The target is GDP-mannose pyrophosphatase from Acidobacteriota.

Target sequence: MPEVLASEEVFSGRVIEVAVDTVREGDQTYTREVVRHNGGAGVVAYFDDGTIALVRQYRHPTGRYVTELPAGKIEAGERPEECAARELEEEIGARAGRLELLSEFFTTPGFCAEKLWVYLATELTVTAQSLEDDELVEVVRIPLARALEMVASREIEDAKTIIGILLAAPRLS

Starting binder: GKGLEGLEDKSQEEFFDLFEELGIKDGEDFLAFYAEVKKETDNQEVLIYVLYSFIEYMQLKLEEENQ

Here is the predicted structure of the unmutated complex.
């Protein structure tokens, strides 16, 4: 395994931390810019009426409104499936009777260790819980058929959302 | 029905021909067909390949509409 010889924190913000690591791999020594991020979990929430829940929000790094699965950061001590269940309830107001892992993947391993877990949530029960007042997030429920069309037309451009929809569809009936 | 036999062996072009023959125009048409495919197999590789063939087919149809 390569060895980290030194790590210099060059930025520490609200969401990310950035370091420059000096790494030894075999007889070579090199530097890497590293963005630290705890990772997250997203959920394909499939309702009995054949709809899924998506969120639309402004993603400032892209300069666009992006349609995505409900998702959030994994908290300290939280397992990915617990995070998915929590985010489902917080963002959509539902609890899952069944929650199964669809995929786990690194988003950008060239410089960021962010790992995402994406789950399929079925047998949903609506709860009374609602979003925080200060969130600028629009929740939309659309038929799975429409979500597939949006993947095909590239209206959905978020990777975890594309992955989740395409892996969920084979498993749903 | 025609097209449900030999799913593992179909090329993407053969699926395009099948979708055209069946008149699949949108996601609802596809999911109705997909439900029939799922009665024939639970092989995830096959199911994913059929789905990707539909995605590519829809993109092809969108290009044709722009002409």
């Amino acid at each position: 395994m390569p060895e980290v010889l030194a790590s210099e924190e060059v930025f520490s913000g609200r969401v990310i931390e950035v370091a420059v690591d000096t790494v030894r791999e075999g007889d070579q020594t090199y530097t890497r810019e590293v963005v630290r991020h705890n990772g997250g979990a997203g959920v394909v929430a499939y309702f009995d009426d054949g709809t899924i829940a998506l969120v639309r929000q402004y993603r400032h790094p892209t300069g666009r409104y992006v349609t995505e699965l409900p998702a959030g950061k994994i908290e300290a001590g939280e397992r990915p499936e617990e995070c998915a269940a929590r985010e489902l309830e917080e963002e959509i107001g539902a609890r899952a009777g069944r929650l199964e892992l669809l995929s786990e993947f690194f988003t950008t391993p060239g410089f960021c260790a962010e790992k995402l877990w994406v789950y399929l949530a079925t047998e949903l029960t609506v709860t009374a819980q609602s979003l925080e007042d200060d969130e600028l997030v629009e929740v939309v429920r659309i038929p799975l058929a429409r979500a597939l069309e949006m993947v095909a037309s590239r209206e959905i451009e978020d990777a975890k959302t594309i992955i989740g929809i395409l892996l969920a569809a084979p498993r749903l009936s | 029905g025609k097209g449900l036999e030999g799913l593992e062996d179909k090329s993407q072009e053969e699926f395009f021909d099948l979708f055209e023959e069946l008149g699949i125009k949108d996601g609802e048409d596809f999911l109705a067909f997909y439900a029939e495919v799922k009665k024939e197999t639970d092989n995830q590789e096959v199911l994913i390949y059929v789905l990707y063939s539909f995605i590519e087919y829809m993109q092809l149809k969108l290009e044709e509409e722009n002409q």

All structures and binding effects described here were computed, and none was measured.

Step 1 applied Phe30→Trp + Leu31→Phe + Lys38→Ile + Gln59→Asn to the binder. (Residues numbered above 67 are always the target's.) In the binder's second helix, Phe30 had grazed Leu148, Leu31 had rested on Leu144, Ala145 and Leu148, and Lys38 had hydrogen-bonded to the backbone of Ala169 and Leu172. In the third helix, Gln59 had bonded to the backbone of Ala152. The variant was predicted to be a severely compromised binder. It had no reliable bound structure, and no single mutation could be blamed.

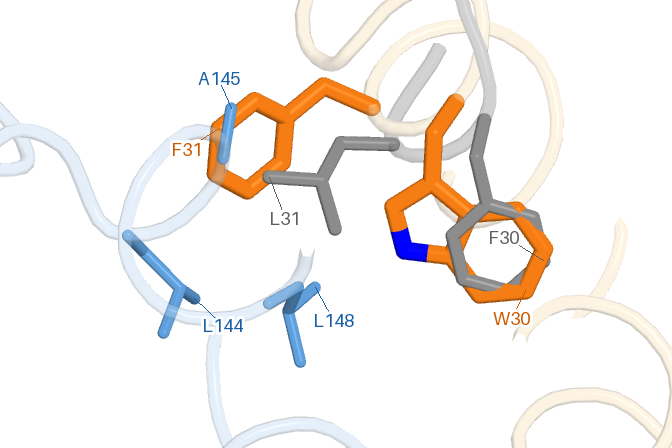
Leu31→Phe and Phe30→Trp overlaid on the earlier pose near Leu144, Ala145 and Leu148, with old side chains gray, new ones orange and target residues blue. Each close-up shows one of several predicted models, with close polar atoms joined by dashes; the text counts only contacts that most of the models share.

Step 2 tried Leu31→Val + Tyr34→Trp + Ile48→Met + Met58→Phe. Besides Leu31's hydrophobic patch, this involved Tyr34's seat on Ala169 and Pro170, Ile48's light touch on Leu167 and Pro170, and Met58's on Ala152. With these applied, predicted binding weakened sharply. The complex was too uncertain to interpret, though resizing so many side chains may have spoiled the fit.

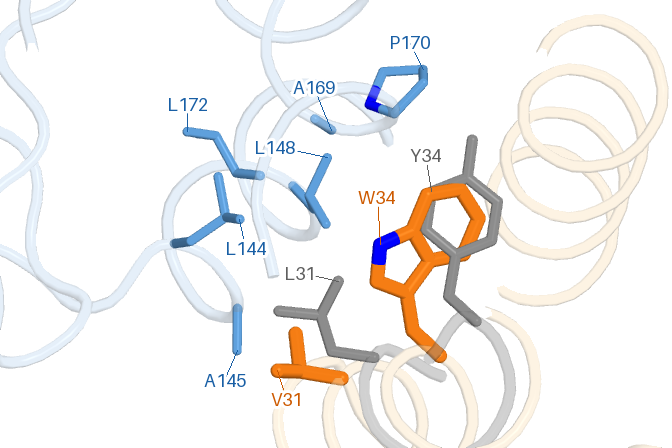
Leu31→Val and Tyr34→Trp near Leu144, Ala145, Leu148, Ala169 and Pro170.

Step 3 combined Asp26→Arg + Gln44→Tyr + Ile48→Trp + Leu51→Ala. Asp26, in a loop, had lain near the like-charged Glu149. Gln44 and Ile48 had skimmed Pro170, while Leu51 had packed against Leu148, Leu166 and Pro170. Computed affinity fell far below that of the starting design, and the binder found no settled position. Any benefit from reversing the charge was apparently outweighed.

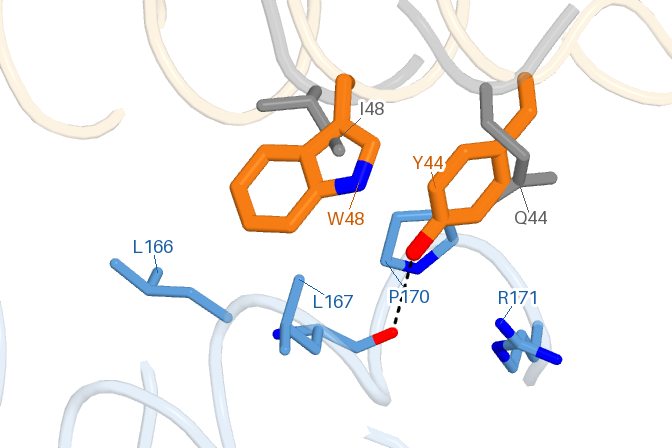
Gln44→Tyr and Ile48→Trp near Leu166, Leu167, Pro170 and Arg171.

Step 4 brought Gly27→Tyr + Tyr34→Ser + Leu47→Phe + Tyr52→Ile. Gly27's backbone had hydrogen-bonded to Glu149, Tyr34 and Leu47 had leaned on Pro170, and Tyr52 had lacked a steady partner. The set was notable for greatly impairing predicted binding. No dependable pose emerged. A glycine so near the target may leave little room for a ring, but this was not tested alone.

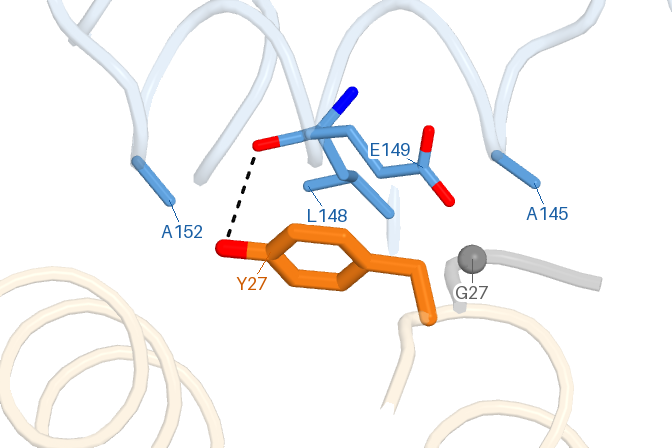
Gly27→Tyr near Ala145, Leu148, Glu149 and Ala152.

Step 5 made Asp26→Thr + Leu51→Thr + Gln59→Arg, replacing the acid near Glu149, the leucine against Leu148, Leu166 and Pro170, and the glutamine bonded to Ala152. The variant behaved as a much poorer binder in the prediction. Without a trustworthy complex, the loss could be assigned only to the combination.

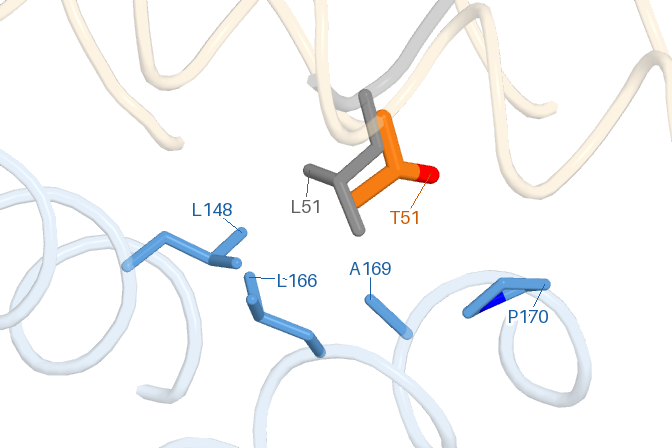
Leu51→Thr near Leu148, Leu166, Ala169 and Pro170.

Step 6 tested Lys38→Glu alone. The lysine had lain against Pro170 while bonding to the backbone of Ala169 and Leu172. With this mutation, binding was expected to weaken greatly, and no convincing pose remained. The likely reason is that backbone carbonyls at the end of a helix welcome a positive hydrogen-bond donor, whereas glutamate offers a negative acceptor.

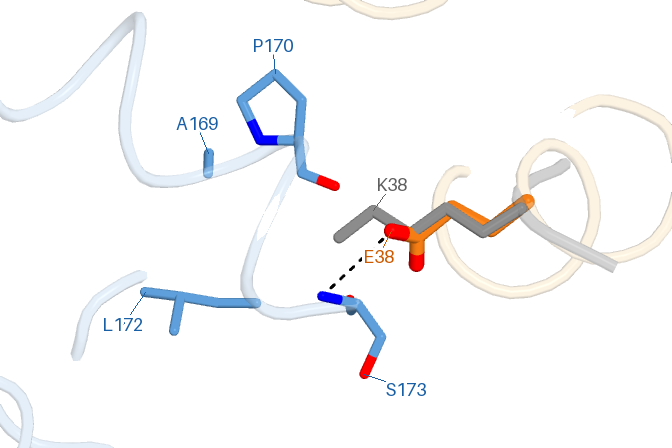
Lys38→Glu near Ala169, Pro170, Leu172 and Ser173.

Step 7 introduced Tyr34→His, exchanging the ring that had covered Ala169 and Pro170. Predicted affinity was greatly diminished, and the binder could not be placed with confidence. Histidine is more polar than tyrosine and probably suited this nonpolar spot poorly.

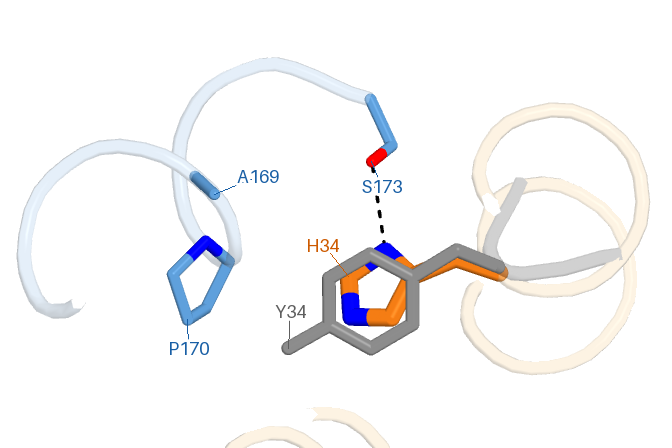
Tyr34→His near Ala169, Pro170 and Ser173.

Step 8 joined Phe30→Ile + Lys38→Val + Gln59→Asn. Phe30 had brushed Leu148, and the other two had bonded to the target's backbone. The combination stood out for badly impairing modelled binding. Its pose was unresolved, but valine cannot donate a side-chain hydrogen bond, and asparagine may have been too short to reach Ala152.

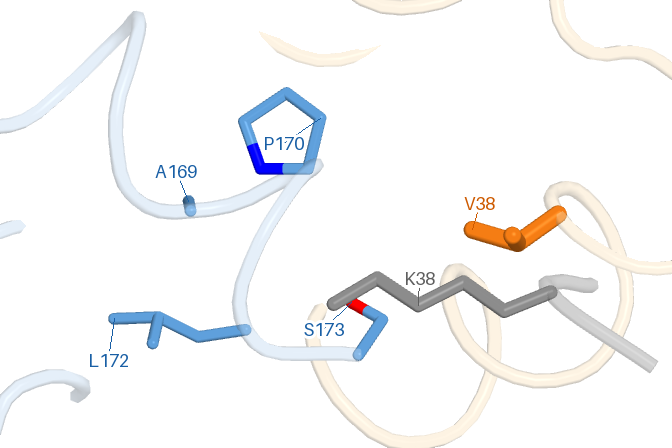
Lys38→Val near Ala169, Pro170, Leu172 and Ser173.

Step 9 applied Glu28→Tyr + Gln44→Ser + Tyr52→Trp. Glu28 had made glancing contact with Ala145 and Glu149, Gln44 with Pro170 and Arg171, and Tyr52 none that lasted. The variant was predicted to be a weaker binder. Tyr28 settled on Pro143, Ala145 and Arg146, but neither Ser44 nor Trp52 engaged the target. Tyr34 also lost Ala169 and Leu47 lost Pro170, suggesting that a gain at one edge came at the expense of the other.

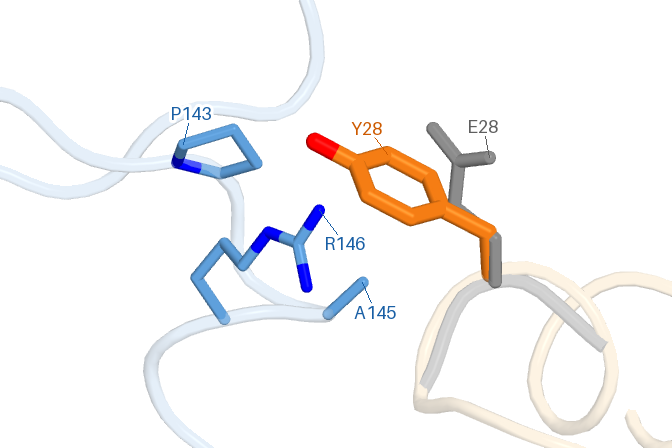
Glu28→Tyr near Pro143, Ala145 and Arg146.

Step 10 tried Lys10→Trp + Tyr34→Leu + Leu51→Thr. Lys10 lay in a loop with no stable target contact, while Tyr34 and Leu51 had both pressed on Pro170 and nearby nonpolar residues. With these applied, predicted binding strengthened, and this became the best design so far. Trp10 found no partner, and Leu34 and Thr51 met the target only lightly. However, Phe30 now packed on Leu148 and Ile48 on Leu167, and Lys38 traded its backbone bond to Ala169 for one to Pro170. The smaller side chains may have let their neighbours settle closer. Thr51 had also appeared in step 5, so its effect seemed to depend on its companions.

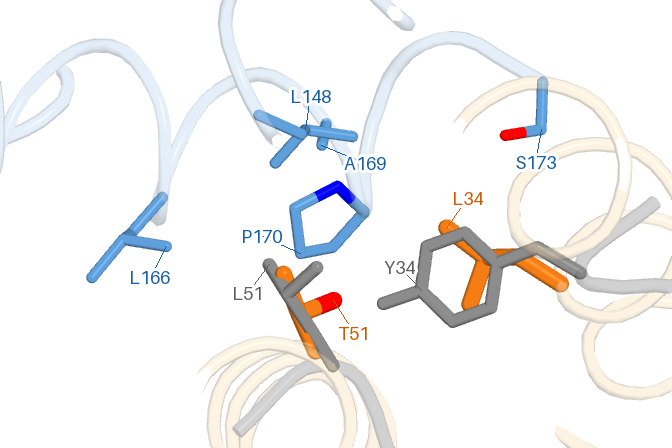
Leu51→Thr and Tyr34→Leu near Leu148, Leu166, Ala169 and Pro170.

Step 11 made Phe30→Leu + Ile48→Leu + Leu62→Asn on this new background. Phe30 had rested on Leu148, Ile48 on Leu167 and Pro170, and Leu62 on Ser153. Computed affinity diminished relative to the best design so far. Leu30 kept its partner and Lys38 gained a backbone bond to Arg171, but Leu48 lost Pro170, Asn62 left the surface, and Ile55 slipped off Leu148. The thinner packing probably accounted for the decline.

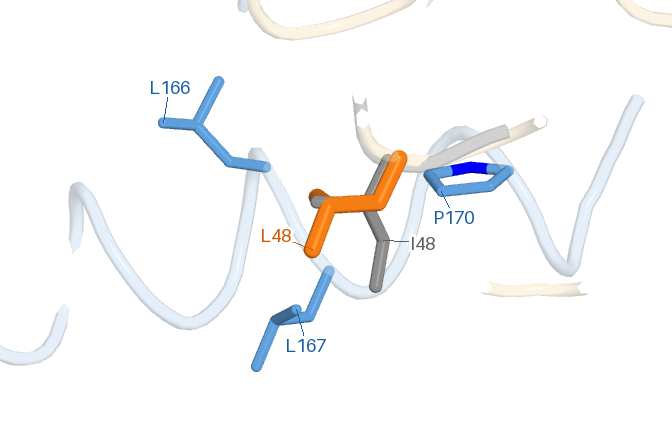
Ile48→Leu near Leu166, Leu167 and Pro170.

Step 12 isolated Leu31→Phe, at the position nestled among Leu144, Ala145 and Leu148. The mutation was instructive because it sharply impaired predicted binding. The ring kept Leu144 and Leu148 but reached Ala169 instead of Ala145, and Glu28 lost its own contact with Ala145. Phenylalanine seemed to fit this patch poorly despite being hydrophobic, perhaps nudging the helix away.

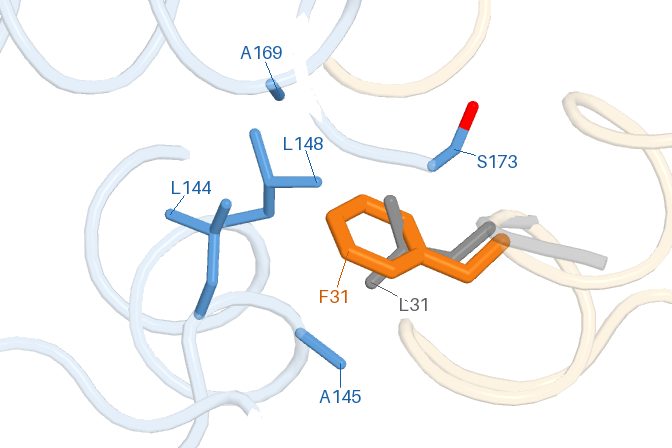
Leu31→Phe near Leu144, Ala145, Leu148 and Ala169.

Step 13 tested Ile48→Val, shortening the side chain that lay on Leu167 and Pro170. The variant was predicted to be roughly equivalent to the best design so far and was not carried forward. Valine kept both contacts, suggesting that the branched base of the side chain did most of the work.

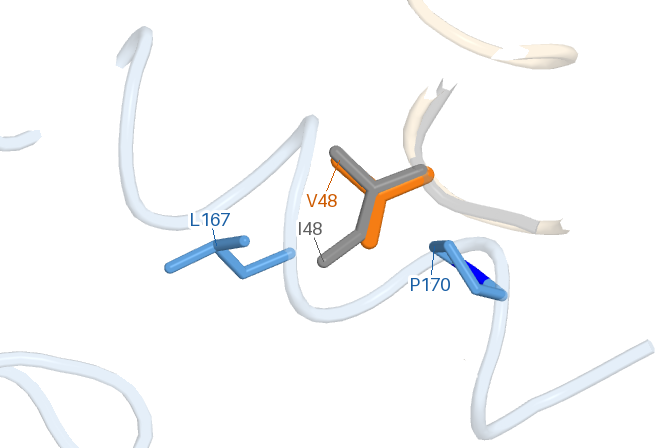
Ile48→Val near Leu167 and Pro170.

Step 14 introduced Gln59→Leu. The glutamine had both packed against Ala152 and bonded to its backbone. With leucine in place, binding was expected to weaken greatly. The new side chain lay against Arg154 instead, and giving up all contact with Ala152 was the probable cost.

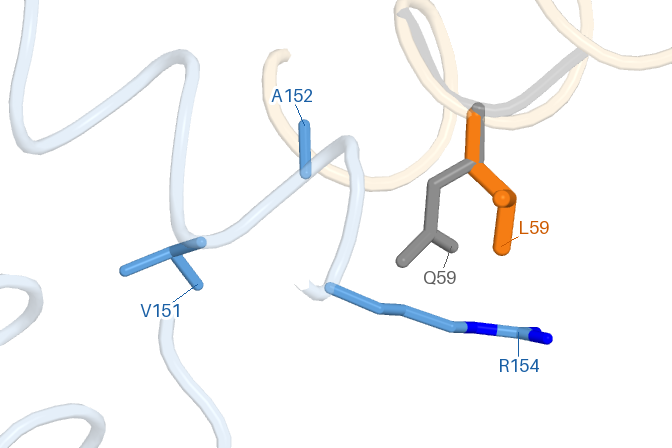
Gln59→Leu near Val151, Ala152 and Arg154.

Step 15 combined Asp26→Glu + Glu28→Lys + Phe30→Asp + Ile48→His. Asp26 had neighboured Glu149, Glu28 had rested on Ala145, Phe30 on Leu148, and Ile48 on Leu167 and Pro170. Predicted affinity dropped steeply, leaving no credible complex. Placing charged or polar groups against the target's leucines was a plausible cause.

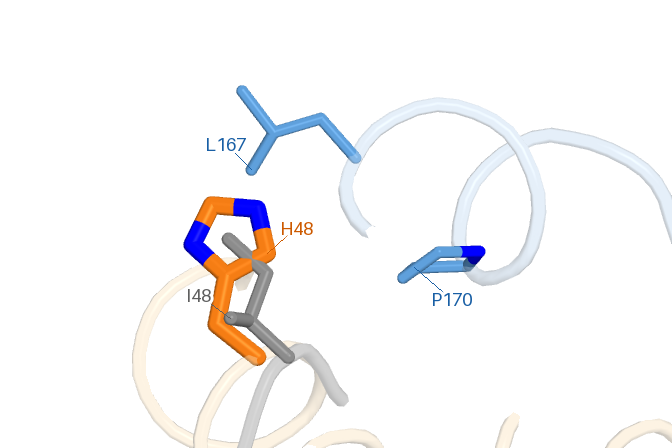
Ile48→His overlaid on the earlier pose near Leu167 and Pro170.

Step 16 tried Gln44→Met, where glutamine had only skimmed Pro170 and Arg171. The mutation was instructive because it improved predicted binding, and the variant became the best design so far. Met44 packed against both residues, although Leu47 lost its contact with Pro170. A flexible, nonpolar side chain probably suited the proline ring and the arginine's hydrocarbon stem better than an amide did.

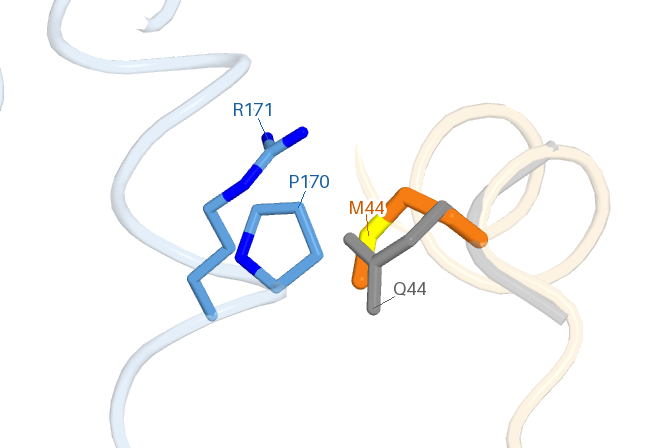
Gln44→Met near Pro170 and Arg171.

Step 17 applied Leu31→Met + Leu34→Pro + Ile48→Leu + Gln59→Arg. Leu31 had occupied the Leu144 patch, Leu34 had grazed Ala169 and Pro170, Ile48 had covered Leu167 and Pro170, and Gln59 had held Ala152. The variant behaved as a severely compromised binder in the prediction, with no reliable pose. Proline tends to break helices, making it a natural but unconfirmed suspect.

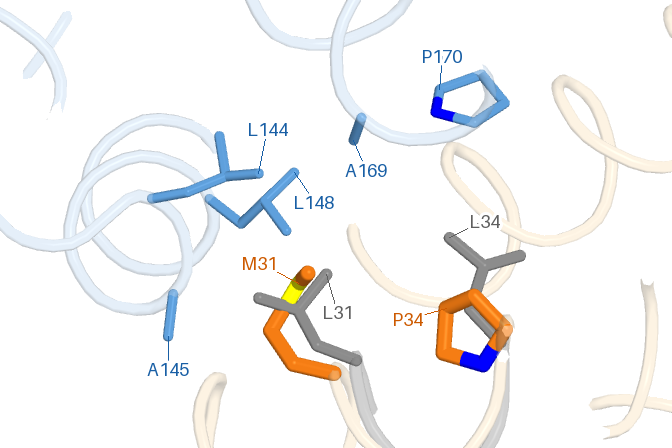
Leu31→Met and Leu34→Pro overlaid on the earlier pose near Leu144, Ala145, Leu148, Ala169 and Pro170.

Step 18 brought Phe30→Trp + Lys38→Arg + Gln59→Tyr. Phe30 had packed on Leu148, Lys38 had bonded to Ser173 and the backbone of Pro170, and Gln59 to the backbone of Ala152. With these applied, modelled binding weakened sharply. Arg38 bonded to Ser173 and the backbone of Arg171, and Tyr59 to Arg154, while Trp30 only brushed Leu148. The new hydrogen bonds apparently did not make up for the looser hold on Leu148 and Ala152.

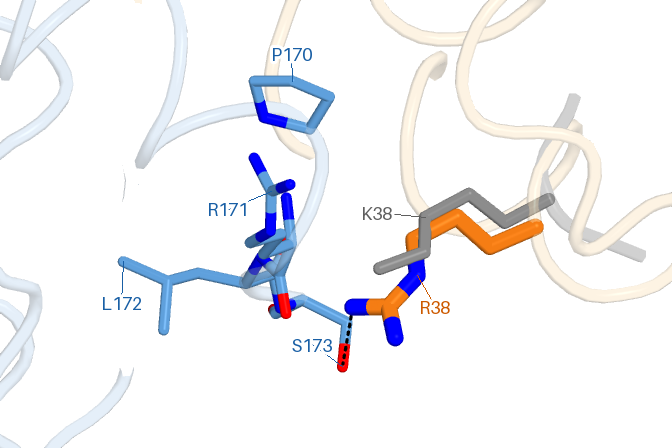
Lys38→Arg near Pro170, Arg171, Leu172 and Ser173.

Step 19 made Glu28→Thr + Ile55→Val + Met58→Leu + Gln59→Arg. Glu28 had rested on Ala145, and Ile55 on Leu148, Val151, Ala152 and Leu166. Met58 had grazed Ala152, and Gln59 had bonded to it. Predicted affinity improved over the best design so far, and all four mutations were kept. Thr28 touched Ala145 and Glu149 lightly, Val55 retained every partner except Leu148, and Leu58 packed on Glu149 and Ala152. Arg59 lost the hydrogen bond and approached the like-charged Arg154, but stayed against Ala152. Closer packing around that alanine may explain the gain, though no mutation could be credited alone, and Arg59 had appeared in two much weaker predicted binders.

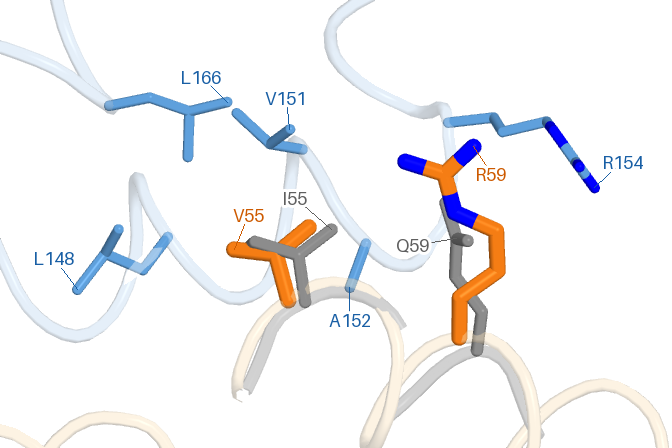
Ile55→Val and Gln59→Arg near Leu148, Val151, Ala152, Arg154 and Leu166.

This variant was the best overall, with a confidently modelled interface and far better predicted binding than the starting design. It carried Lys10→Trp + Glu28→Thr + Tyr34→Leu + Gln44→Met + Leu51→Thr + Ile55→Val + Met58→Leu + Gln59→Arg.

Final binder: GKGLEGLEDWSQEEFFDLFEELGIKDGTDFLAFLAEVKKETDNMEVLIYVTYSFVEYLRLKLEEENQ

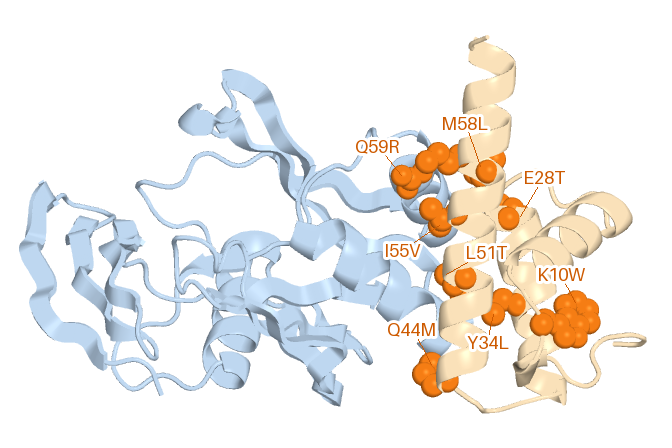
The whole final complex, with the target pale blue, the binder pale orange and the side chains that differ from the start as orange spheres.

The predictions favored a binder that laid two helices across the target's largely nonpolar surface, from Leu144 to Ala152 and from Leu166 to Pro170. On the binder's second helix, they favored leucine at 31 against Leu144, Ala145 and Leu148, with Phe30 alongside and Gly27's backbone bonded to Glu149. Position 38 did best as lysine, donating hydrogen bonds to the backbone around Pro170 and Leu172. On the third helix, they favored methionine at 44 over Pro170 and Arg171, and isoleucine or valine at 48 on Leu167. Val55, Leu58 and a long side chain at 59 surrounded Ala152, with Leu62 on Ser153. The smaller Leu34 and Thr51 were favored as part of one combination.

The clearest changes to avoid, each predicted to be costly on its own, were phenylalanine at 31, glutamate at 38, histidine at 34 and leucine at 59. Combinations that added bulky rings at the interface or put polar groups against the target's leucines also fared poorly. Like charges near Glu149 and Arg154 were tolerated, and on this surface the predictions appeared to favor close fit over added bulk.